Target, the SRCR domain-containing protein from Gnathostomata (possibly one domain of it): MEEGIIRLMNGSGPHEGRVEVFHDRHWGTVCDDGWDKKDGDVVCRMLGFRGIEEIYRMAAFGQGKGRIWMDDVACKGTEDSLLQCSFSSWGKTNCGHAEDAGVKCLRQ

Starting nanobody, with residues numbered sequentially along the chain: EVQLVESGGGLVQAGGSLGLSCSASGLISSVKFYGWYRQAPGKQREFVARIFNDGNTGYADTVKGRFTISRDNAKNTVYLQMNSLKPEDTAVYYCSSLTRSQPAYWGQGTLVTVSS

Structure prediction before any mutation:
Amino acid sequence: MEEGIIRLMNGSGPHEGRVEVFHDRHWGTVCDDGWDKKDGDVVCRMLGFRGIEEIYRMAAFGQGKGRIWMDDVACKGTEDSLLQCSFSSWGKTNCGHAEDAGVKCLRQ
Amino acid sequence: EVQLVESGGGLVQAGGSLGLSCSASGLISSVKFYGWYRQAPGKQREFVARIFNDGNTGYADTVKGRFTISRDNAKNTVYLQMNSLKPEDTAVYYCSSLTRSQPAYWGQGTLVTVSS
């Protein structure tokens, strides 16, 4: 498992779900503070989709477990990786998992 | 703006059942999902269940098989049927809605107490 890989969990298919990031040998989630379509577009393009259809907040795809790795993610929308966007330090957050961020990506 | 009012909380014995309602009013046509969340004293708020506009539902692992979320669009009401209740389900239950690109709206909460 490679550092910085992302996955979408608990969606109806591979195009949607809770955003999780592999960091420090563990999967963790992203807090929905400041979560917007520019952030979601980066996530979706990383996974090979055309881009973002809709972002989700408030654990719409269920709560994750373990660490909340990223908070206050602020992508410009042009980045190749979520890890290149501005965010709080790894694991630095006052969020709970009821605030886990999600996306629905455009399929084609 | 969306207004949400919960009702149906109360005291119930372990193993029992309770139904919660959430009446929504205001600009409800822009809501993309409704959810139930709960907060026990001294604990963080946790996700319980949600329902998308297309009717797709999701549940926290801790309530799967025991709780059912549903909605009645004609009455603009969201329900949470809670069966096989445990003392650990004791919390203030909040209804919430999220609209496209807007902050979440929350009700005032309704207290559910499950006695052993």

Wherever this text speaks of structure, binding or one design outdoing another, it is reporting a computational prediction, not a laboratory measurement.

## Mutant 1: S96R

Q: S96 is a small polar residue at the start of the binder's CDR3. What happens when the S96R substitution puts a long, positively charged side chain there?

A: The mutant is inferior by the score, so the parent sequence stays as it was. S96 only grazes the target's M58, and R96 finds no lasting contact at all. Around it, binder K32 loses its hydrogen bond to the backbone of target I55, and binder A104 no longer packs against M58. Binder Q102 does pick up M58, which is little compensation. The likely reason is size: a large side chain here seems to disturb its neighbors.

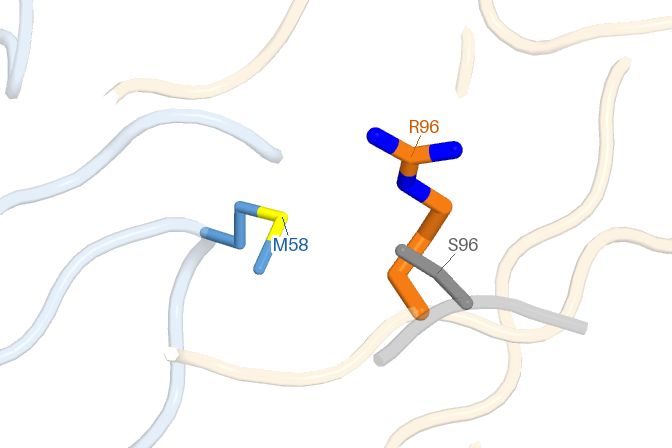
The S96R substitution in close-up, with the old side chain in gray, the new one in orange and the target's M58 in blue. Dashes in these pictures mark polar contacts in a single prediction; the discussion ignores those that don't recur across predictions.

## Mutant 2: I28T

Q: I28 lies near the start of the binder's CDR1. Does it matter if I28T swaps this greasy side chain for a smaller, more polar one?

A: It does: by the score the mutant is inferior, and the parent sequence is kept. Yet neither I28 nor T28 has a steady contact with the target, and no other contact is seen to change. The interface therefore doesn't explain the result. A residue can matter to a prediction without touching the partner, and here the cause stays open.

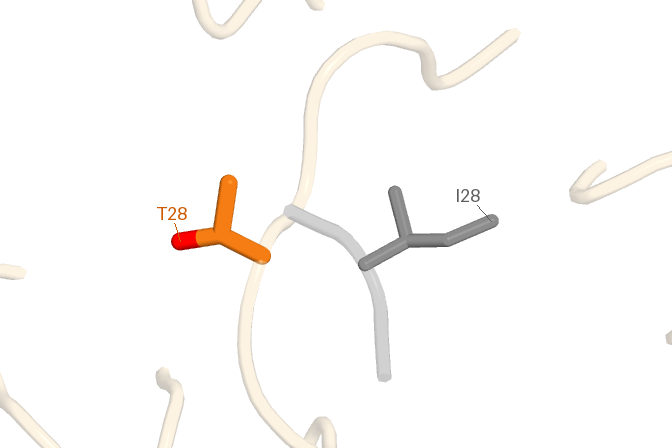
The I28T substitution in close-up, where no target residue is close enough to be drawn.

## Mutant 3: R50Q

Q: R50 sits in the binder's CDR2. Can glutamine, which is also polar but shorter and uncharged, stand in for it through R50Q?

A: No; this mutant is far inferior by the score, and R50 remains in the parent sequence. In the parent, the R50 side chain hydrogen-bonds to the backbone of target A60 and packs against the same residue. With Q50, the model no longer gives a binding arrangement that can be trusted, so its contacts can't be read. One plausible inference is that glutamine is too short to do both of arginine's jobs.

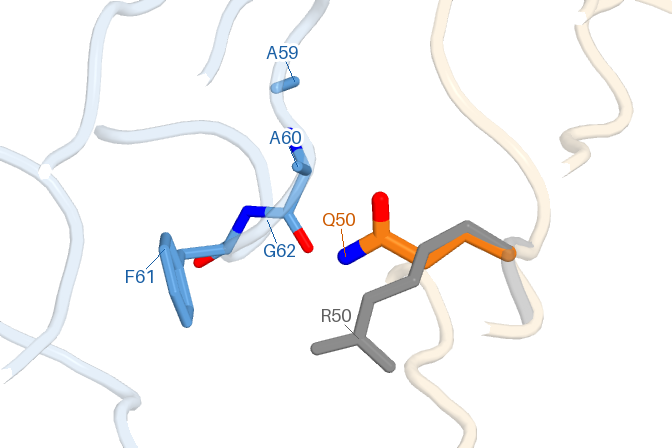
The R50Q substitution laid onto the parent's pose, with target residues A59, A60, F61 and G62.

## Mutant 4: K32R

Q: K32, in the binder's CDR1, is positively charged. K32R keeps the charge but changes the shape. Is charge enough?

A: Not quite, since the mutant is inferior by the score and the parent sequence carries on with K32. R32 keeps the salt bridge with target E54 and the hydrogen bond to the backbone of I55. What goes missing is the packing against target Y56. Arginine's bulkier head group may fit less comfortably beside that aromatic ring, though this is only an inference.

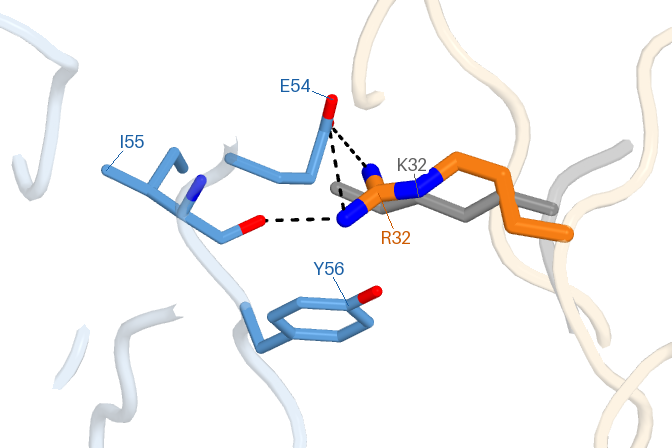
The K32R substitution in close-up, with target residues E54, I55 and Y56.

## Mutant 5: L98V

Q: L98 is a hydrophobic residue in the binder's CDR3. What does trimming it slightly, with L98V, do?

A: The mutant is superior by the score, and V98 enters the parent sequence. V98 still packs against target M58, as L98 did. The rest is a mixed account. Binder R100 now packs against target I55 and K37, although K37 carries the same positive charge. Meanwhile K32 loses its hydrogen bond to the I55 backbone, and A104 loses M58. Valine's smaller size may let the loop settle differently, but the contacts alone don't show why the balance is favorable.

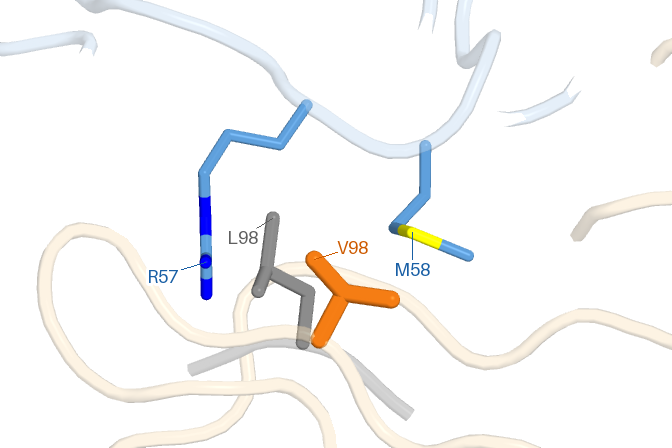
The L98V substitution in close-up, with target residues R57 and M58.

## Mutant 6: F33M

Q: F33, in the binder's CDR1, is aromatic. Could methionine, hydrophobic but flexible and without a ring, replace it through F33M?

A: In this parent sequence, which has V98, the mutant is far inferior by the score, and F33 stays. F33 packs against target Y56 and A60. Once M33 is in place, the predicted complex is too uncertain to say what the new side chain touches. Losing the aromatic ring beside Y56 may be part of the cost, at least with these neighbors.

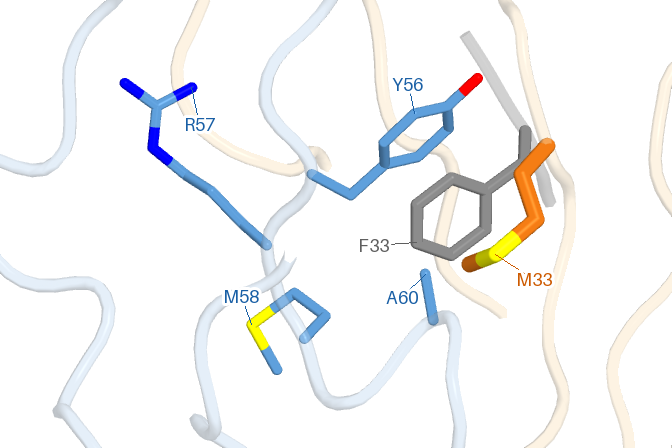
The F33M substitution in close-up, with target residues Y56, R57, M58 and A60.

## Mutant 7: K32E + V98T + S101V

Q: Three substitutions now arrive together. K32E reverses a charge in the binder's CDR1, while V98T and S101V exchange polar and greasy character in CDR3. How does the set fare?

A: It is far inferior by the score, and none of the three is kept. In the parent, K32 forms a salt bridge with target E54, V98 packs against M58, and S101 just brushes R57. The mutant yields no dependable arrangement to compare. E32 would place a negative charge near the negative E54, a likely source of repulsion, but the trial can't divide the blame among the three.

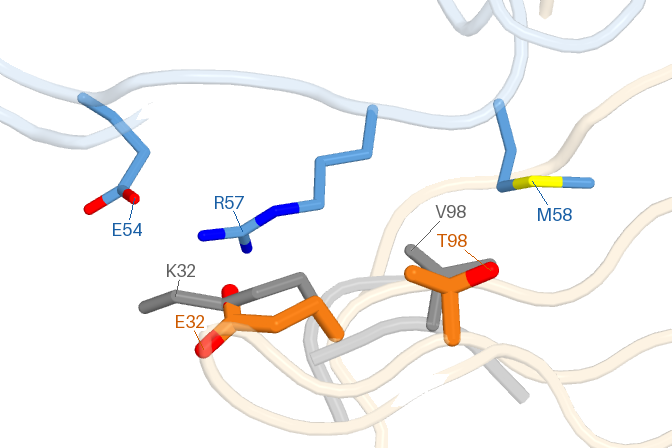
The K32E and V98T substitutions in close-up, with target residues E54, R57 and M58.

## Mutant 8: K32R + F52Y + R100H

Q: These changes look gentler. K32R keeps a positive charge in CDR1, F52Y keeps a ring in CDR2, and R100H keeps a basic ring in CDR3. Do three mild substitutions add up to a mild effect?

A: They don't: the mutant is far inferior by the score, and the parent sequence is unchanged. There, K32 and R100 both form salt bridges with target E54. R100 also packs against K37 and I55 and makes a backbone hydrogen bond to R57, while F52 packs against Y56 and A60. The mutant's pose is too doubtful to show which of these survive. Histidine is shorter and less reliably charged than arginine, which may weaken the pull on E54, but no single change can be held responsible.

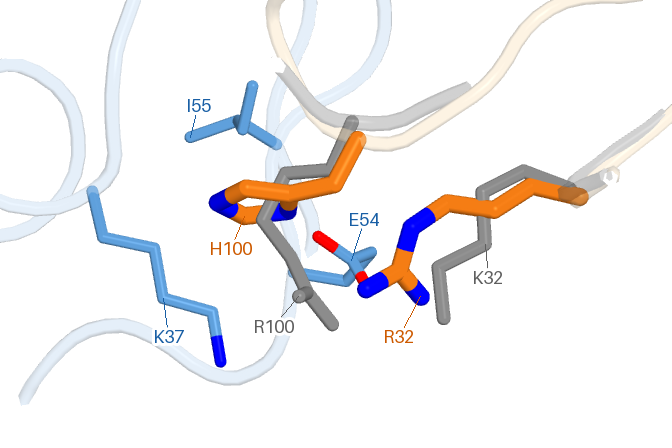
The K32R and R100H substitutions laid onto the parent's pose, with target residues K37, E54 and I55.

## Mutant 9: F33M + V98L + Q102N

Q: F33M returns in CDR1, now with two CDR3 changes: V98L, which restores the original leucine, and Q102N, which shortens a polar side chain. Does company alter the answer?

A: This time the mutant is superior by the score, and all three substitutions join the parent sequence. M33 packs against target M58 and A60, whereas F33 had packed against Y56 and A60. L98 reaches Y56, R57 and M58, where V98 met only M58. K32 regains its packing on Y56 and its hydrogen bond to the I55 backbone, and A104 returns to M58. In exchange, R100 loses its salt bridge with E54 and its crowded position beside K37, and residue 102 gives up its backbone hydrogen bond to R57. The longer leucine may help fill the surface around M33, but the credit belongs to the set.

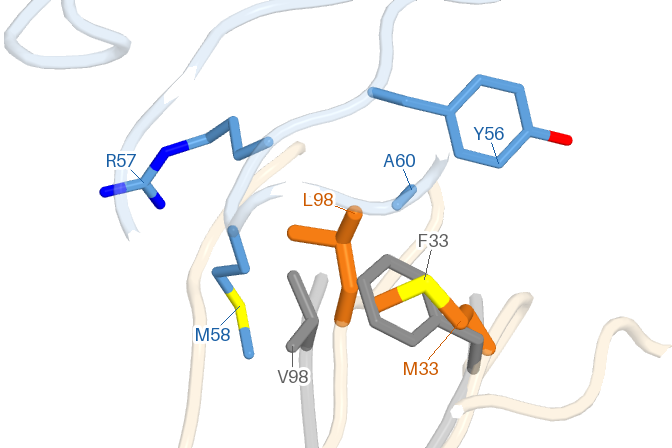
The F33M and V98L substitutions in close-up, with target residues Y56, R57, M58 and A60.

## Mutant 10: P103D

Q: P103 lies late in the binder's CDR3, near the target's positively charged R57. What does a negative charge do there, with P103D?

A: It gives a mutant that is superior by the score, so D103 is carried forward. The listed contacts hardly differ: P103 and D103 both only brush R57, and no salt bridge appears. A mild attraction between opposite charges is a reasonable inference, but the contacts don't prove it.

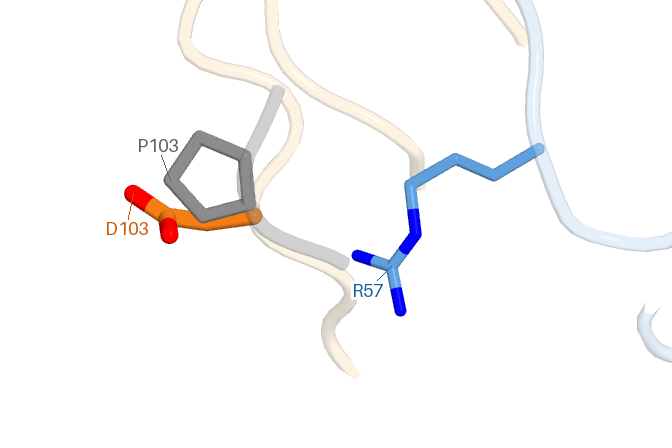
The P103D substitution in close-up, with target residue R57.

## Mutant 11: S96Y

Q: Back to position 96 in CDR3. If S96 hardly touches the target, would the large aromatic side chain of S96Y make better use of the spot?

A: It touches more, yet the mutant is far inferior by the score and S96 is retained. Y96 packs against target M58. Binder Y37 also gains a hydrogen bond to the backbone of target A98 and packs against that residue. Extra contacts evidently don't guarantee a better prediction. As with R96, bulk at this position may impose a cost that a contact list doesn't reveal.

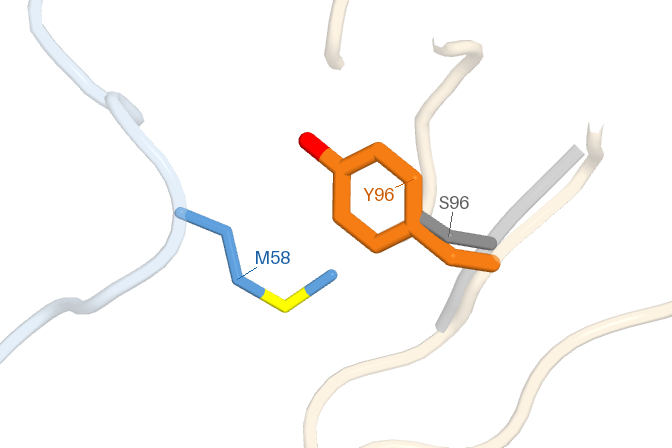
The S96Y substitution in close-up, with target residue M58.

## Mutant 12: F52Q + R100L + D103L

Q: F52Q puts a polar side chain in CDR2, while R100L and D103L replace two charged CDR3 residues with greasy ones. What becomes of the interface?

A: The mutant is far inferior by the score, and the parent sequence stands. F52 packs against target Y56, A60 and F61, while R100 and D103 make only glancing contact with E54 and R57. The new complex can't be placed with confidence. Glutamine is a poor substitute for an aromatic ring among such hydrophobic partners, so F52Q is a natural suspect, but the trial doesn't isolate it.

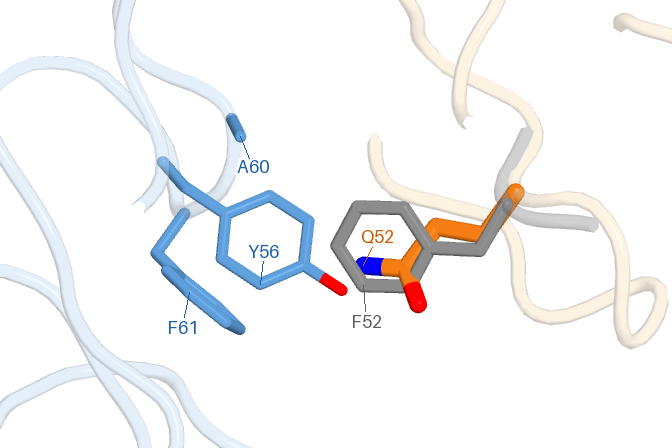
The F52Q substitution in close-up, with target residues Y56, A60 and F61.

## Mutant 13: S96I

Q: What if position 96 receives a side chain that is greasy but smaller than tyrosine, through S96I?

A: The mutant is still inferior by the score, and S96 remains. I96 does no more than graze target M58, just as serine does. Meanwhile binder L98 and A104 both lose their packing against M58. Isoleucine's extra bulk probably shifts these neighbors without earning a firm contact of its own.

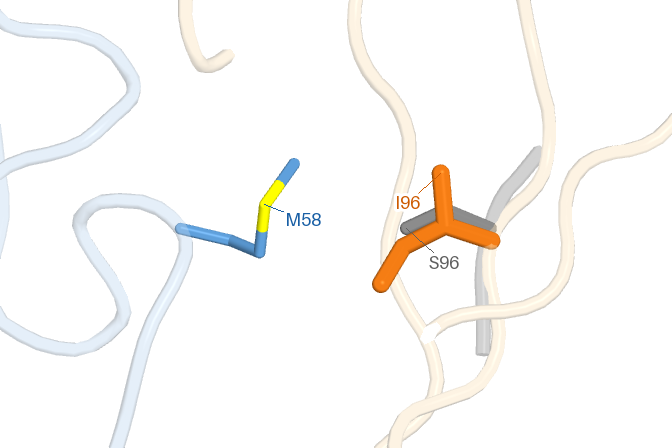
The S96I substitution in close-up, with target residue M58.

## Mutant 14: G58I

Q: G58, in the binder's CDR2, has no side chain and no steady target contact. Does G58I profit from filling that space?

A: By the score it is far inferior, and the glycine is kept. I58 does pack against target F61, M33 reaches Y56, and binder Y37 meets A98. But F47 loses its packing on target A59, and R50 loses its hydrogen bond to the A60 backbone. The added bulk may push established neighbors out of place, costing more than it brings.

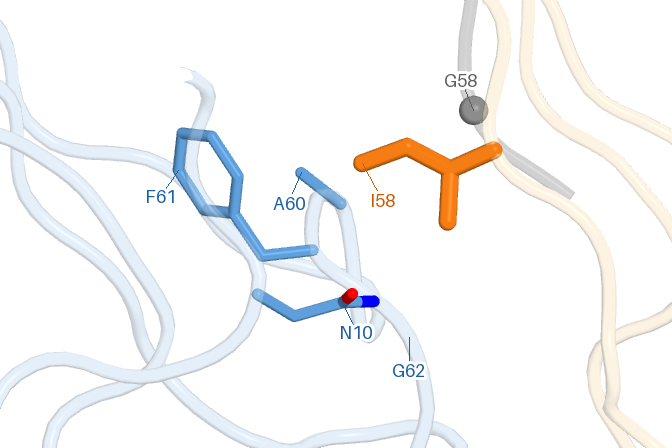
The G58I substitution in close-up, with target residues N10, A60, F61 and G62.

## Mutant 15: N102G

Q: N102 is in the binder's CDR3. What is its side chain worth, if N102G removes it?

A: Something, it appears, because the mutant is inferior by the score and N102 stays. In the parent, N102 packs against target I55 and makes a backbone hydrogen bond to R57. G102 keeps the hydrogen bond, which doesn't depend on the side chain, but loses the packing. The missing side chain is the simplest explanation, though glycine's added flexibility could also contribute.

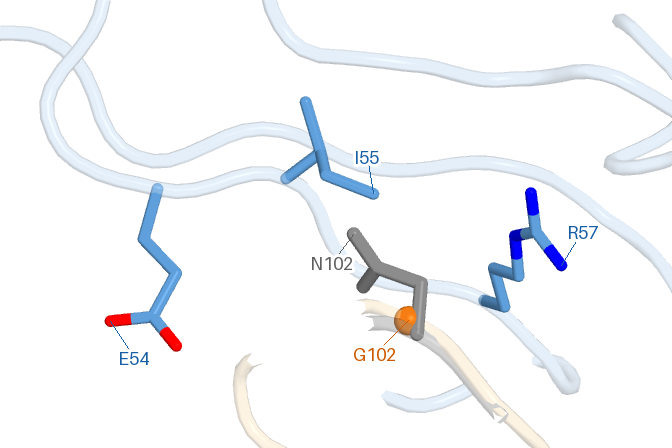
The N102G substitution in close-up, with target residues E54, I55 and R57.

## Mutant 16: M33F + F52S + G58I

Q: M33F restores the original phenylalanine in CDR1, while F52S shrinks one CDR2 side chain and G58I enlarges another. Can the three balance out?

A: They can't; the mutant is far inferior by the score, and the parent sequence holds. M33 packs against target M58 and A60, and F52 against Y56, A60 and F61, while G58 has no steady contact. No reliable pose emerges for the mutant. Serine is too small and polar to replace the packing of F52, and G58I is already unfavorable alone, so this trial says little about M33F itself.

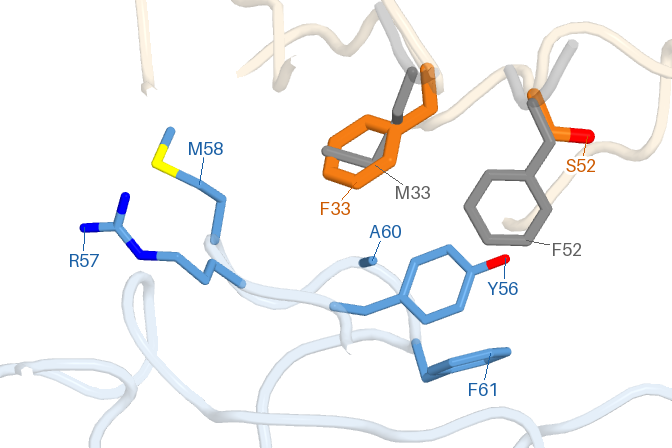
The M33F and F52S substitutions in close-up, with target residues Y56, R57, M58, A60 and F61.

## Mutant 17: M33V

Q: With M33V, CDR1 keeps a hydrophobic residue at position 33 but a shorter one. Is greasiness all that counts?

A: Evidently not, for the mutant is far inferior by the score and M33 is retained. M33 packs against target M58 and A60, whereas V33 has no steady contact. Binder D61 gains a salt bridge with target K65, and N102 packs against R57, but neither rescues the design. Valine is probably too short to reach what methionine reaches.

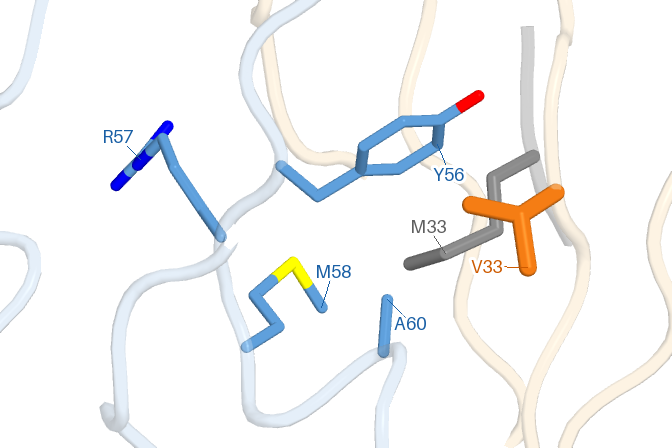
The M33V substitution in close-up, with target residues Y56, R57, M58 and A60.

## Mutant 18: F52W + N102F + D103Q

Q: F52W enlarges the aromatic residue in CDR2, N102F puts a ring in CDR3, and D103Q removes a negative charge beside it. Is more aromatic surface an advantage?

A: Not in this combination, which is far inferior by the score; the parent sequence is left alone. F52 packs against target Y56, A60 and F61, N102 packs against I55 and makes its backbone hydrogen bond to R57, and D103 brushes R57. The mutant's binding mode is too unclear to compare. Two larger side chains may simply not fit, but the three effects can't be separated.

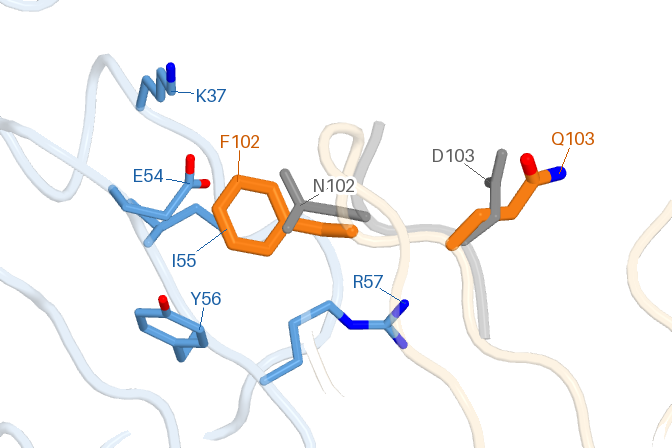
The N102F and D103Q substitutions laid onto the parent's pose, with target residues K37, E54, I55, Y56 and R57.

## The best design

The best design overall is mutant 10. It differs from the start by F33M, Q102N and P103D, since position 98 has returned to leucine, and it is far superior to the start by the score.

Final sequence: EVQLVESGGGLVQAGGSLGLSCSASGLISSVKMYGWYRQAPGKQREFVARIFNDGNTGYADTVKGRFTISRDNAKNTVYLQMNSLKPEDTAVYYCSSLTRSNDAYWGQGTLVTVSS

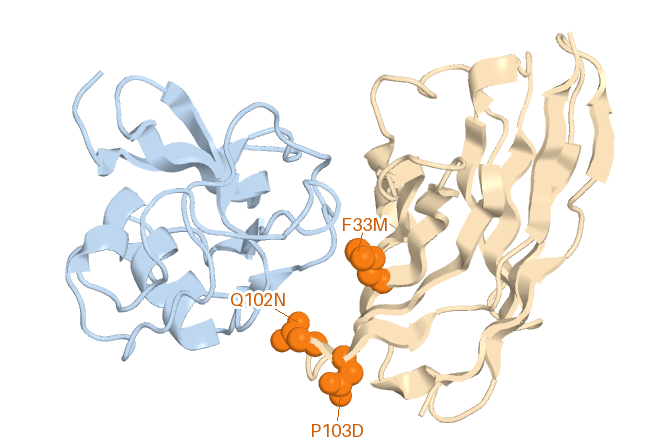
The whole final complex, with the target in pale blue, the binder in pale orange and the side chains that differ from the start shown as orange spheres.

## What this target wants from a binder

The predictions favor a binder that sets a mostly hydrophobic surface against target Y56, M58, A60 and F61, with a few well-placed polar contacts around it. At position 32 they favor lysine, which meets E54, I55 and Y56; arginine alone is inferior. At 50 they favor arginine over glutamine, for its contacts with A60.

Position 33 depends on its neighbors. Methionine does poorly beside V98 but belongs to a superior set with L98 and N102, and valine then fails. Position 98 favors a hydrophobic side chain, with leucine or valine preferred according to context. F52 looks valuable for its aromatic packing, but every replacement there came with other changes, so that lesson is provisional.

In late CDR3, N102 is favored over glycine, and D103 over proline near the positive R57. Y37, F47, A104 and W106 also contribute modelled contacts, though none was varied.

As for what to avoid, the predictions disfavor bulk at S96, whether charged, aromatic or aliphatic, and at G58. They also disfavor replacing I28 with threonine, for reasons the contacts don't show. Above all, new contacts are no bargain if they disturb the ones already holding the interface together.